# Mutating a minibinder against a YybH family protein

A tryptophan, offering both a broad aromatic face and a hydrogen-bond donor, is the most distinctive residue of this site on a YybH family protein from Cytophagales. The site also includes methionines, branched hydrophobic side chains and several charged groups.

Target sequence: MKTHFLTLALLASALMATTQTTRAQSSDVAQIKAVVERETTAWNNRDAASMADCWANVPEAGNLISLWDGKGTVIHSNNPQTNMAEGIKTMIASMGKSTGETFQNTDYLIRVNGNAAFAQFEQTVTAPDGKKQYAHETRYLEKMGRSDGSGKWKIVHVGGVFYEPAK

Starting minibinder, 71 residues: MSVEEKKKIVDILKFNVSQVARAGPLQSGLDKDELSDAIERLNEAQEHPEEVSDEELEELKRLHEKALQKK

All structures and binding outcomes here were predictions, unsupported by affinity measurements.

The binder's first helix and the following loop met the target around W43, M91 and Q133. Its second helix lay near target D69 and I75, and its C-terminal end reached target S94 and E101. Mutations always refer to the binder, and each variant was compared with the baseline, the best design up to that point.

## Variant 1: F15L + Q27D

F15, in helix 1, lay against target N78, N79, M84, G87 and I88, while loop residue Q27 hydrogen-bonded to target W43 and E101. Predicted affinity fell sharply. No reliable pose emerged, so lost aromatic packing and repulsion between aspartate and target E101 remained only possibilities.

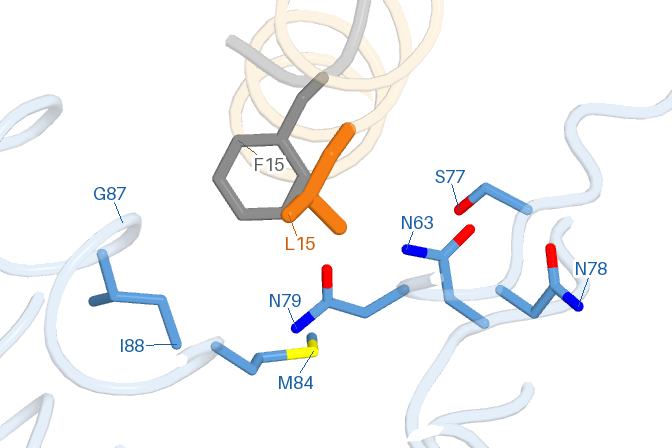
F15L near target M84, G87 and I88, with the old side chain gray, the new one orange and target residues blue. These views use one predicted model apiece and draw its polar contacts as dashes; a bond that most other predictions lack is treated as absent in the text.

## Variant 2: K14H + N16D

In helix 1, K14 grazed target H76 and N16 rested on target M91. The pair was computed to be favorable and became the baseline. H14 brushed target T73, V74 and I75, and D16 stayed on M91. These modest changes did not explain the gain or show which mutation mattered.

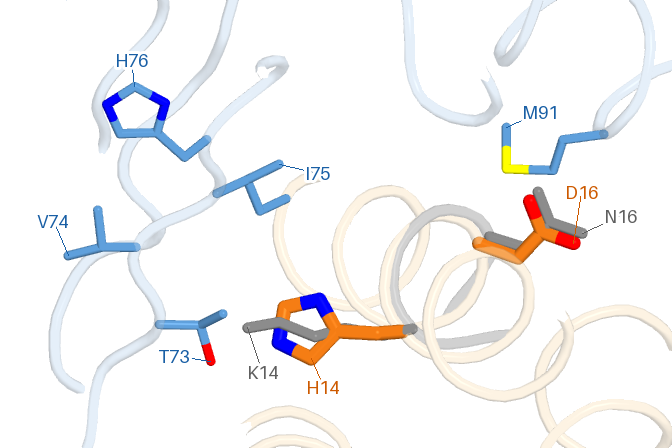
K14H + N16D beside target I75, H76 and M91.

## Variant 3: D16L + A21M

D16 contacted target M91, and A21, later in helix 1, skimmed target I65 and F162. The mutations were predicted to weaken binding. L16 moved to target T90 and M21 reached target I65, L67, G72 and T73, but binder F15 lost target I88. The added bulk may have disturbed existing packing.

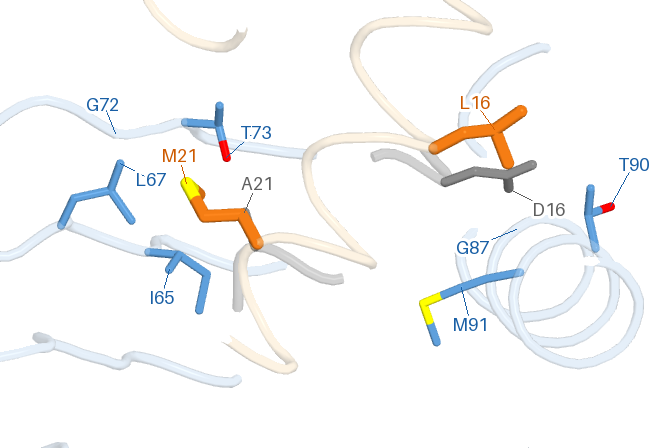
D16L + A21M with target I65, L67, T90 and M91.

## Variant 4: D11S + F15E + S18T

Along helix 1, D11 had no steady partner, F15 covered target M84, G87 and I88, and S18 touched target I75. Predicted affinity fell steeply. S11 hydrogen-bonded to target N79 and T18 kept I75, but E15 left the hydrophobic patch, probably because burying a carboxylate there would be costly.

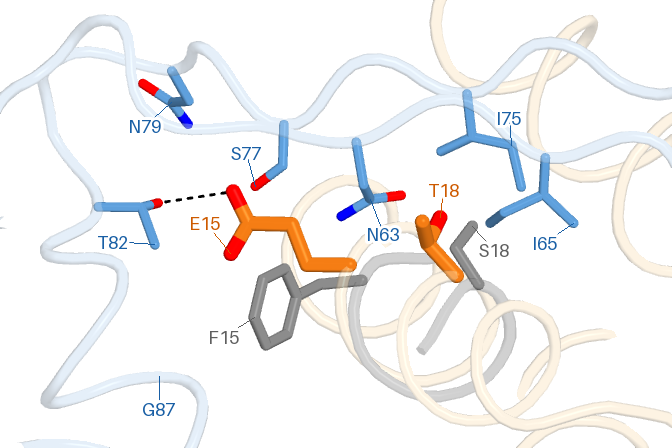
F15E + S18T near target I75, S77, N79 and G87.

## Variant 5: K32R + D33E + E40L

In helix 2, K32 leaned on target W68, D33 lacked a steady contact, and E40 formed a salt bridge with target K71. Predicted affinity was essentially unchanged, and the baseline stayed. R32 hydrogen-bonded to the target L67 backbone, L40 met target T73, and E33 took over the K71 bridge, perhaps making an even trade.

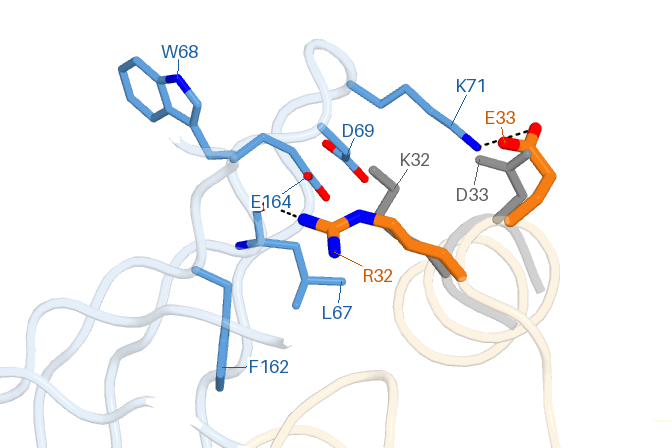
K32R + D33E beside target L67, W68 and K71.

## Variant 6: F15L + D16I + P25N

F15 sat on its hydrophobic patch, D16 on target M91 and loop residue P25 on target W68. The combination was computed to be strongly unfavorable. L15 and I16 shared target M91 and N25 hydrogen-bonded to target Q133, but the pose shifted and binder R22 lost its salt bridge with target E39. The new contacts apparently could not replace the original fit.

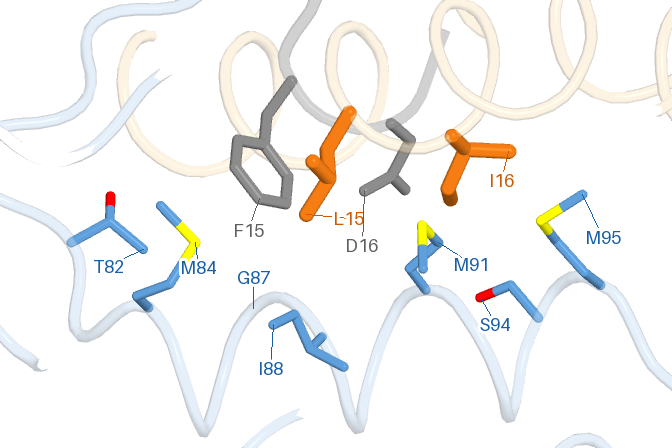
F15L + D16I with target G87, M91, S94 and M95.

## Variant 7: H14M + V20W + Q27F

H14 lightly touched target T73 to I75, V20 in the same helix grazed target W43 and M95, and Q27 hydrogen-bonded to target W43 and E101. These mutations were predicted to weaken binding greatly. M14 found target T73, both new rings met target M95, and F27 also reached E101, F103 and V125. Binder F15, D16 and L68 each lost packing, suggesting that the large rings crowded their neighbors.

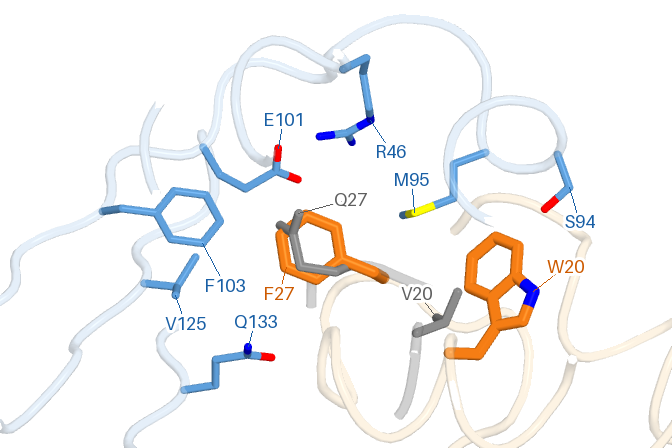
V20W + Q27F near target M95, E101, F103 and V125.

## Variant 8: A23T + L68I

A23, ending helix 1, sat against target W43 and made a backbone hydrogen bond to target Q133. L68, in helix 3, touched target M91 and M95. Predicted affinity fell markedly. The T23 backbone bonded to W43 instead, and I68 exchanged both methionines for target S94. Both replacements branch close to the backbone, which may have fitted poorly at either position.

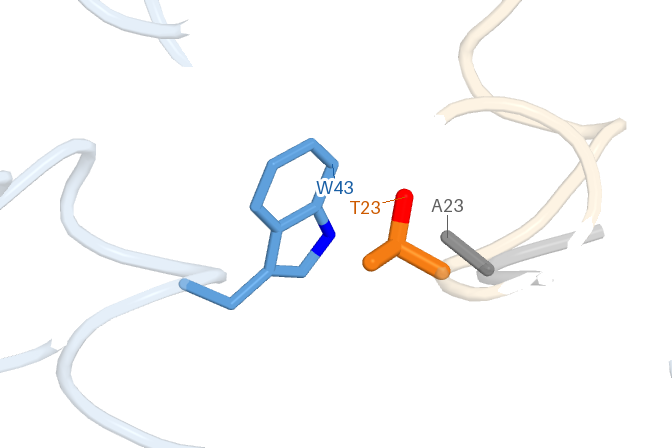
A23T beside target W43.

## Variant 9: D11Y + K70R

D11 had no lasting contact, whereas K70, in the C-terminal tail, touched target T99 and paired with target E101. The variant was computed to be highly unfavorable. R70 kept both interactions, Y11 lay on target N79, and the pose shifted. Accommodating the tyrosine might have moved the binder, though the contacts left the cause unclear.

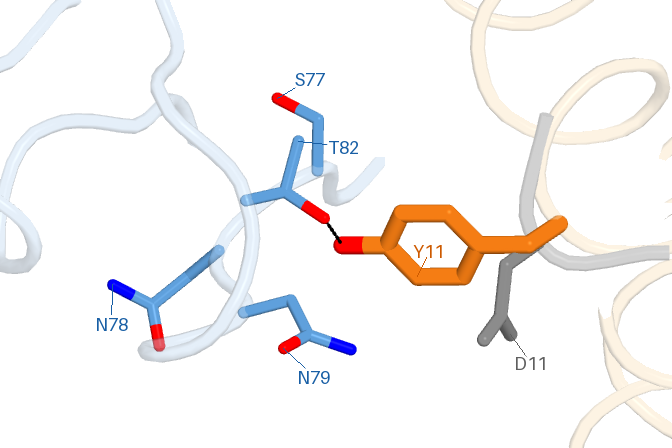
D11Y near target S77, N78, N79 and T82.

## Variant 10: R22F + P25G

R22, in helix 1, bridged to target E39 and lay along target N63, I65 and V158, close to the like charge of target R139. P25 touched target W68. Predicted affinity fell drastically, and the complex could not be placed reliably. Phenylalanine cannot form the salt bridge, and glycine may have loosened a loop that proline had restrained.

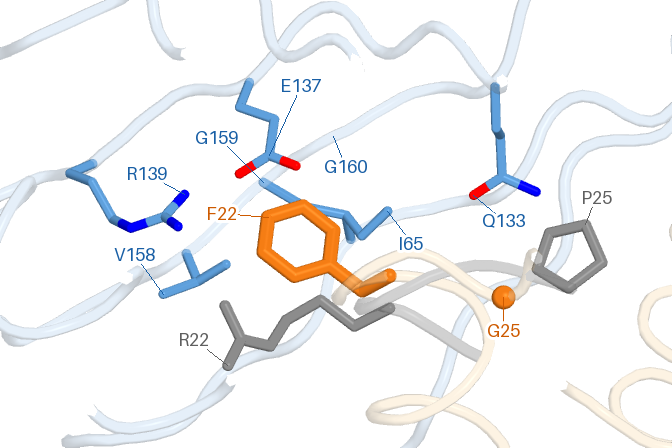
R22F + P25G with target I65, Q133, R139 and V158.

## Variant 11: R22F + P25L

Here the arginine paired with target E39 again became phenylalanine, while the proline on target W68 became leucine. This was predicted to weaken binding severely. F22 retained target I65 and V158, and L25 met target Q133, but binder A23 and L26 lost their backbone hydrogen bonds to Q133. The repeated loss pointed toward a need for arginine, although R22F was never tested with the proline intact.

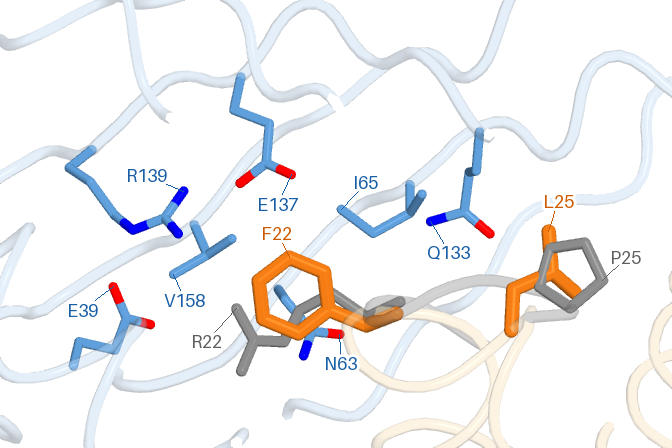
R22F + P25L near target E39, I65, Q133 and V158.

## Variant 12: I12V + Q27T + E40K

I12, in helix 1, touched target Q81, Q27 hydrogen-bonded to target W43 and E101, and E40 paired with target K71. Predicted affinity rose, and all three mutations entered the baseline. V12 had no steady partner, T27 nestled against target E101 and F103, and K40 touched target T73 while hydrogen-bonding to the K71 backbone. The surrendered polar interactions were apparently dispensable, perhaps because water competes for such partners, but no single mutation could be credited.

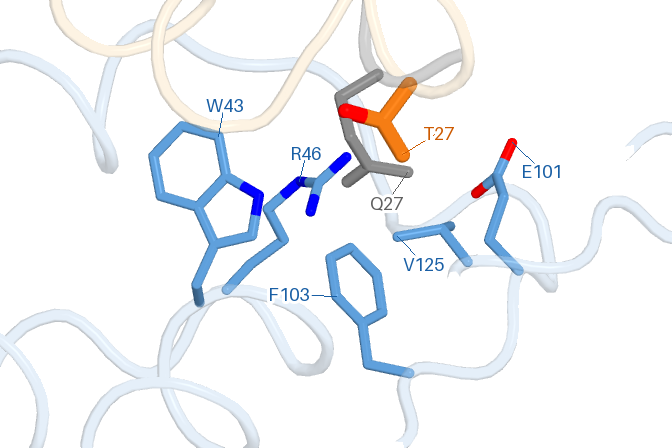
Q27T beside target W43, E101 and F103.

## Variant 13: L35F + N43D

In helix 2, L35 and N43 made only glancing contact with target L67 and V74, respectively. The pair was computed to be unfavorable. Neither replacement touched the target steadily, so the contacts offered little explanation.

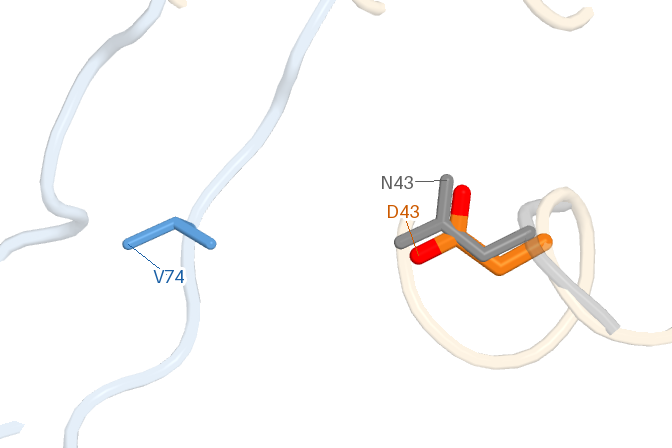
N43D near target V74.

## Variant 14: F15L + D16P + K70R

F15 covered target M84, G87 and I88, D16 met target M91, and K70 engaged target T99 and E101. Predicted affinity fell far below the baseline. P16 and R70 preserved their positions' contacts, but L15 held only G87. Leucine probably covered too little of the patch, and proline, lacking a backbone hydrogen-bond donor, may have strained the helix.

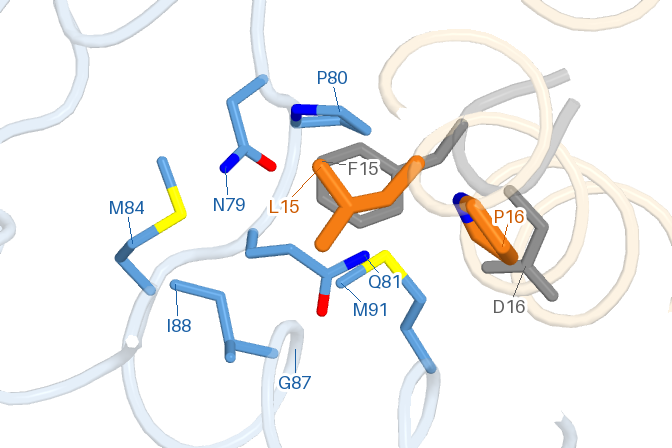
F15L + D16P with target M84, G87, I88 and M91.

## Variant 15: F15A + Q19L + G24Q

F15 occupied its usual patch, Q19 one turn along hydrogen-bonded to target S77 and touched M91, and loop residue G24 skimmed target Q133 and F162. The set was predicted to weaken binding substantially. A15 lost steady contact, L19 lay on target M91 and M95, and Q24 hydrogen-bonded to target R46. The pose shifted and binder R22 traded target E39 for E137, suggesting that the original residues had helped position the helix.

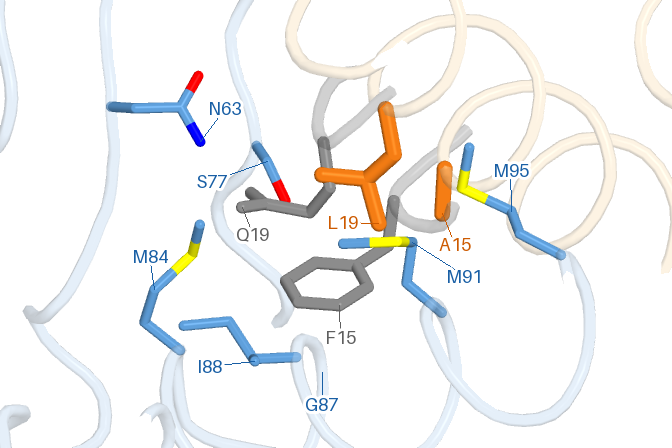
F15A + Q19L near target S77, M84, M91 and M95.

## Variant 16: A23T + L26Q + D33M

A23 touched target W43, and loop residue L26 lay across target V125, A127 and K131 to Q133; both made backbone hydrogen bonds to Q133. D33 now paired with target K71. Predicted affinity fell. T23 contacted target W43 and F103, Q26 only grazed its surroundings, and M33 had no steady partner. Losing the leucine packing, the backbone bonds or the salt bridge could each have contributed.

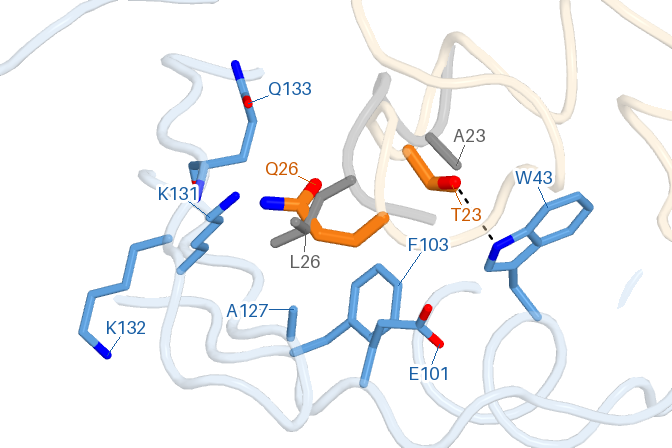
A23T + L26Q beside target W43, F103, A127 and Q133.

## Variant 17: K8Y + S18E + L68I

In helix 1, K8 brushed target Q81 and S18 skimmed target I75 to S77. L68 rested on target S94 and M95, with a backbone hydrogen bond to G96. The combination was computed to be very unfavorable and gave no trustworthy pose. Glutamate may have been too large or too charged for position 18, though L68I had also accompanied an earlier loss.

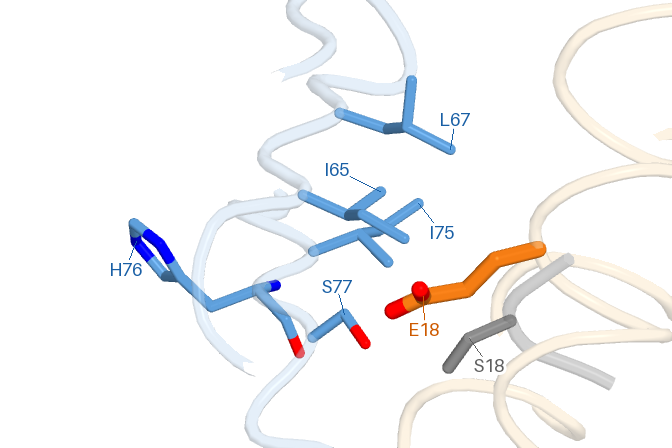
S18E near target I65, I75, H76 and S77.

## Variant 18: G24W + L26D

G24 lay just within reach of target Q133 and F162, while L26 covered the target strands around V125 and Q133. The pair was predicted to weaken binding sharply. No dependable structure resulted, but tryptophan plausibly obstructed the turn, and aspartate would be a poor substitute for leucine's nonpolar surface.

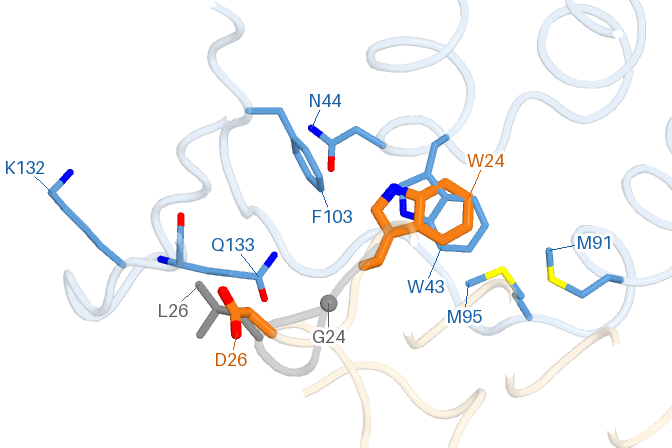
G24W + L26D laid onto the baseline pose, with target W43, F103, K132 and Q133.

## Variant 19: F15I + A21N

F15 contacted target M84, G87 and I88, and A21 sat on target I75. Predicted affinity fell by a wide margin. I15 merely grazed target S77, and N21 only brushed target L67, I75 and F162. As with leucine, hydrophobicity alone seemed insufficient at position 15, though the polar asparagine may have shared the blame.

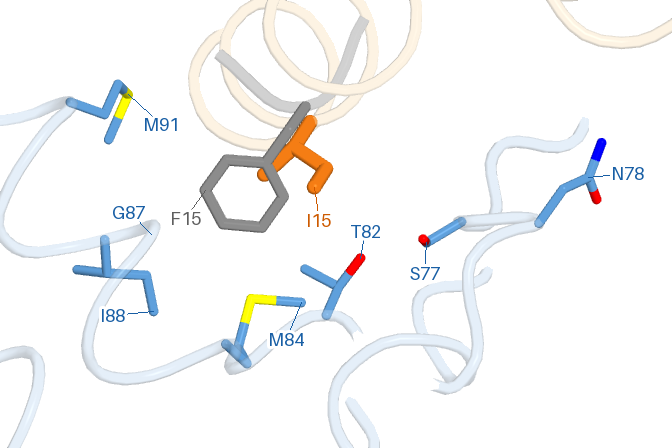
F15I with target S77, M84, G87 and I88.

## The resulting design

Variant 12 was the best overall, carrying K14H + N16D and I12V + Q27T + E40K. Its predicted affinity was far above that of the starting design, and its interface was modelled with confidence.

Final sequence: MSVEEKKKIVDVLHFDVSQVARAGPLTSGLDKDELSDAIKRLNEAQEHPEEVSDEELEELKRLHEKALQKK

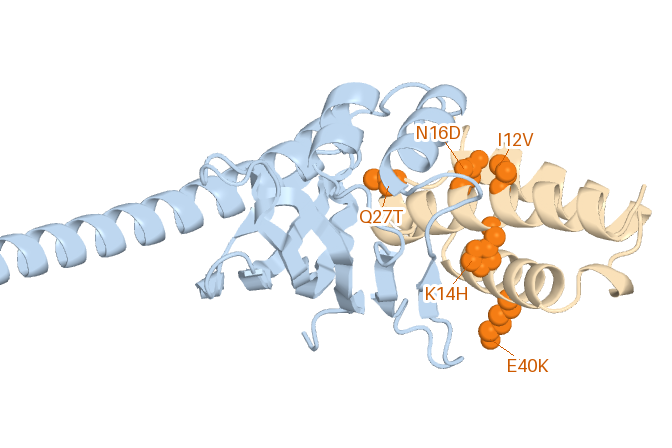
The whole final complex, with the target pale blue, the binder pale orange and side chains that differ from the start as orange spheres.

## What this target wants from a binder

The predictions favored an aromatic ring at binder position 15 over target M84, G87 and I88, an arginine at 22 reaching target E39, and a leucine at 26 across the target strands near Q133. They also favored retaining Q19 for its hydrogen bond to target S77, small residues at 18, 21, 23 and 24, and proline at 25, an arrangement that presented the binder backbone to target Q133. Because mutations always came in groups, these preferences remained inferences.

Around that core, the preferred design placed H14 on target S77, D16 on target M91, a compact T27 against target E101 and F103, and K40 at the target K71 backbone. It kept L68 on target M95 and K70 paired with target E101.

The models argued against charged or aliphatic replacements for binder F15, polar replacements for L26, removal of the R22 charge, and added bulk where helix 1 turned into the loop. New contacts often came at the expense of established ones, and the predictions favored preserving the central fit.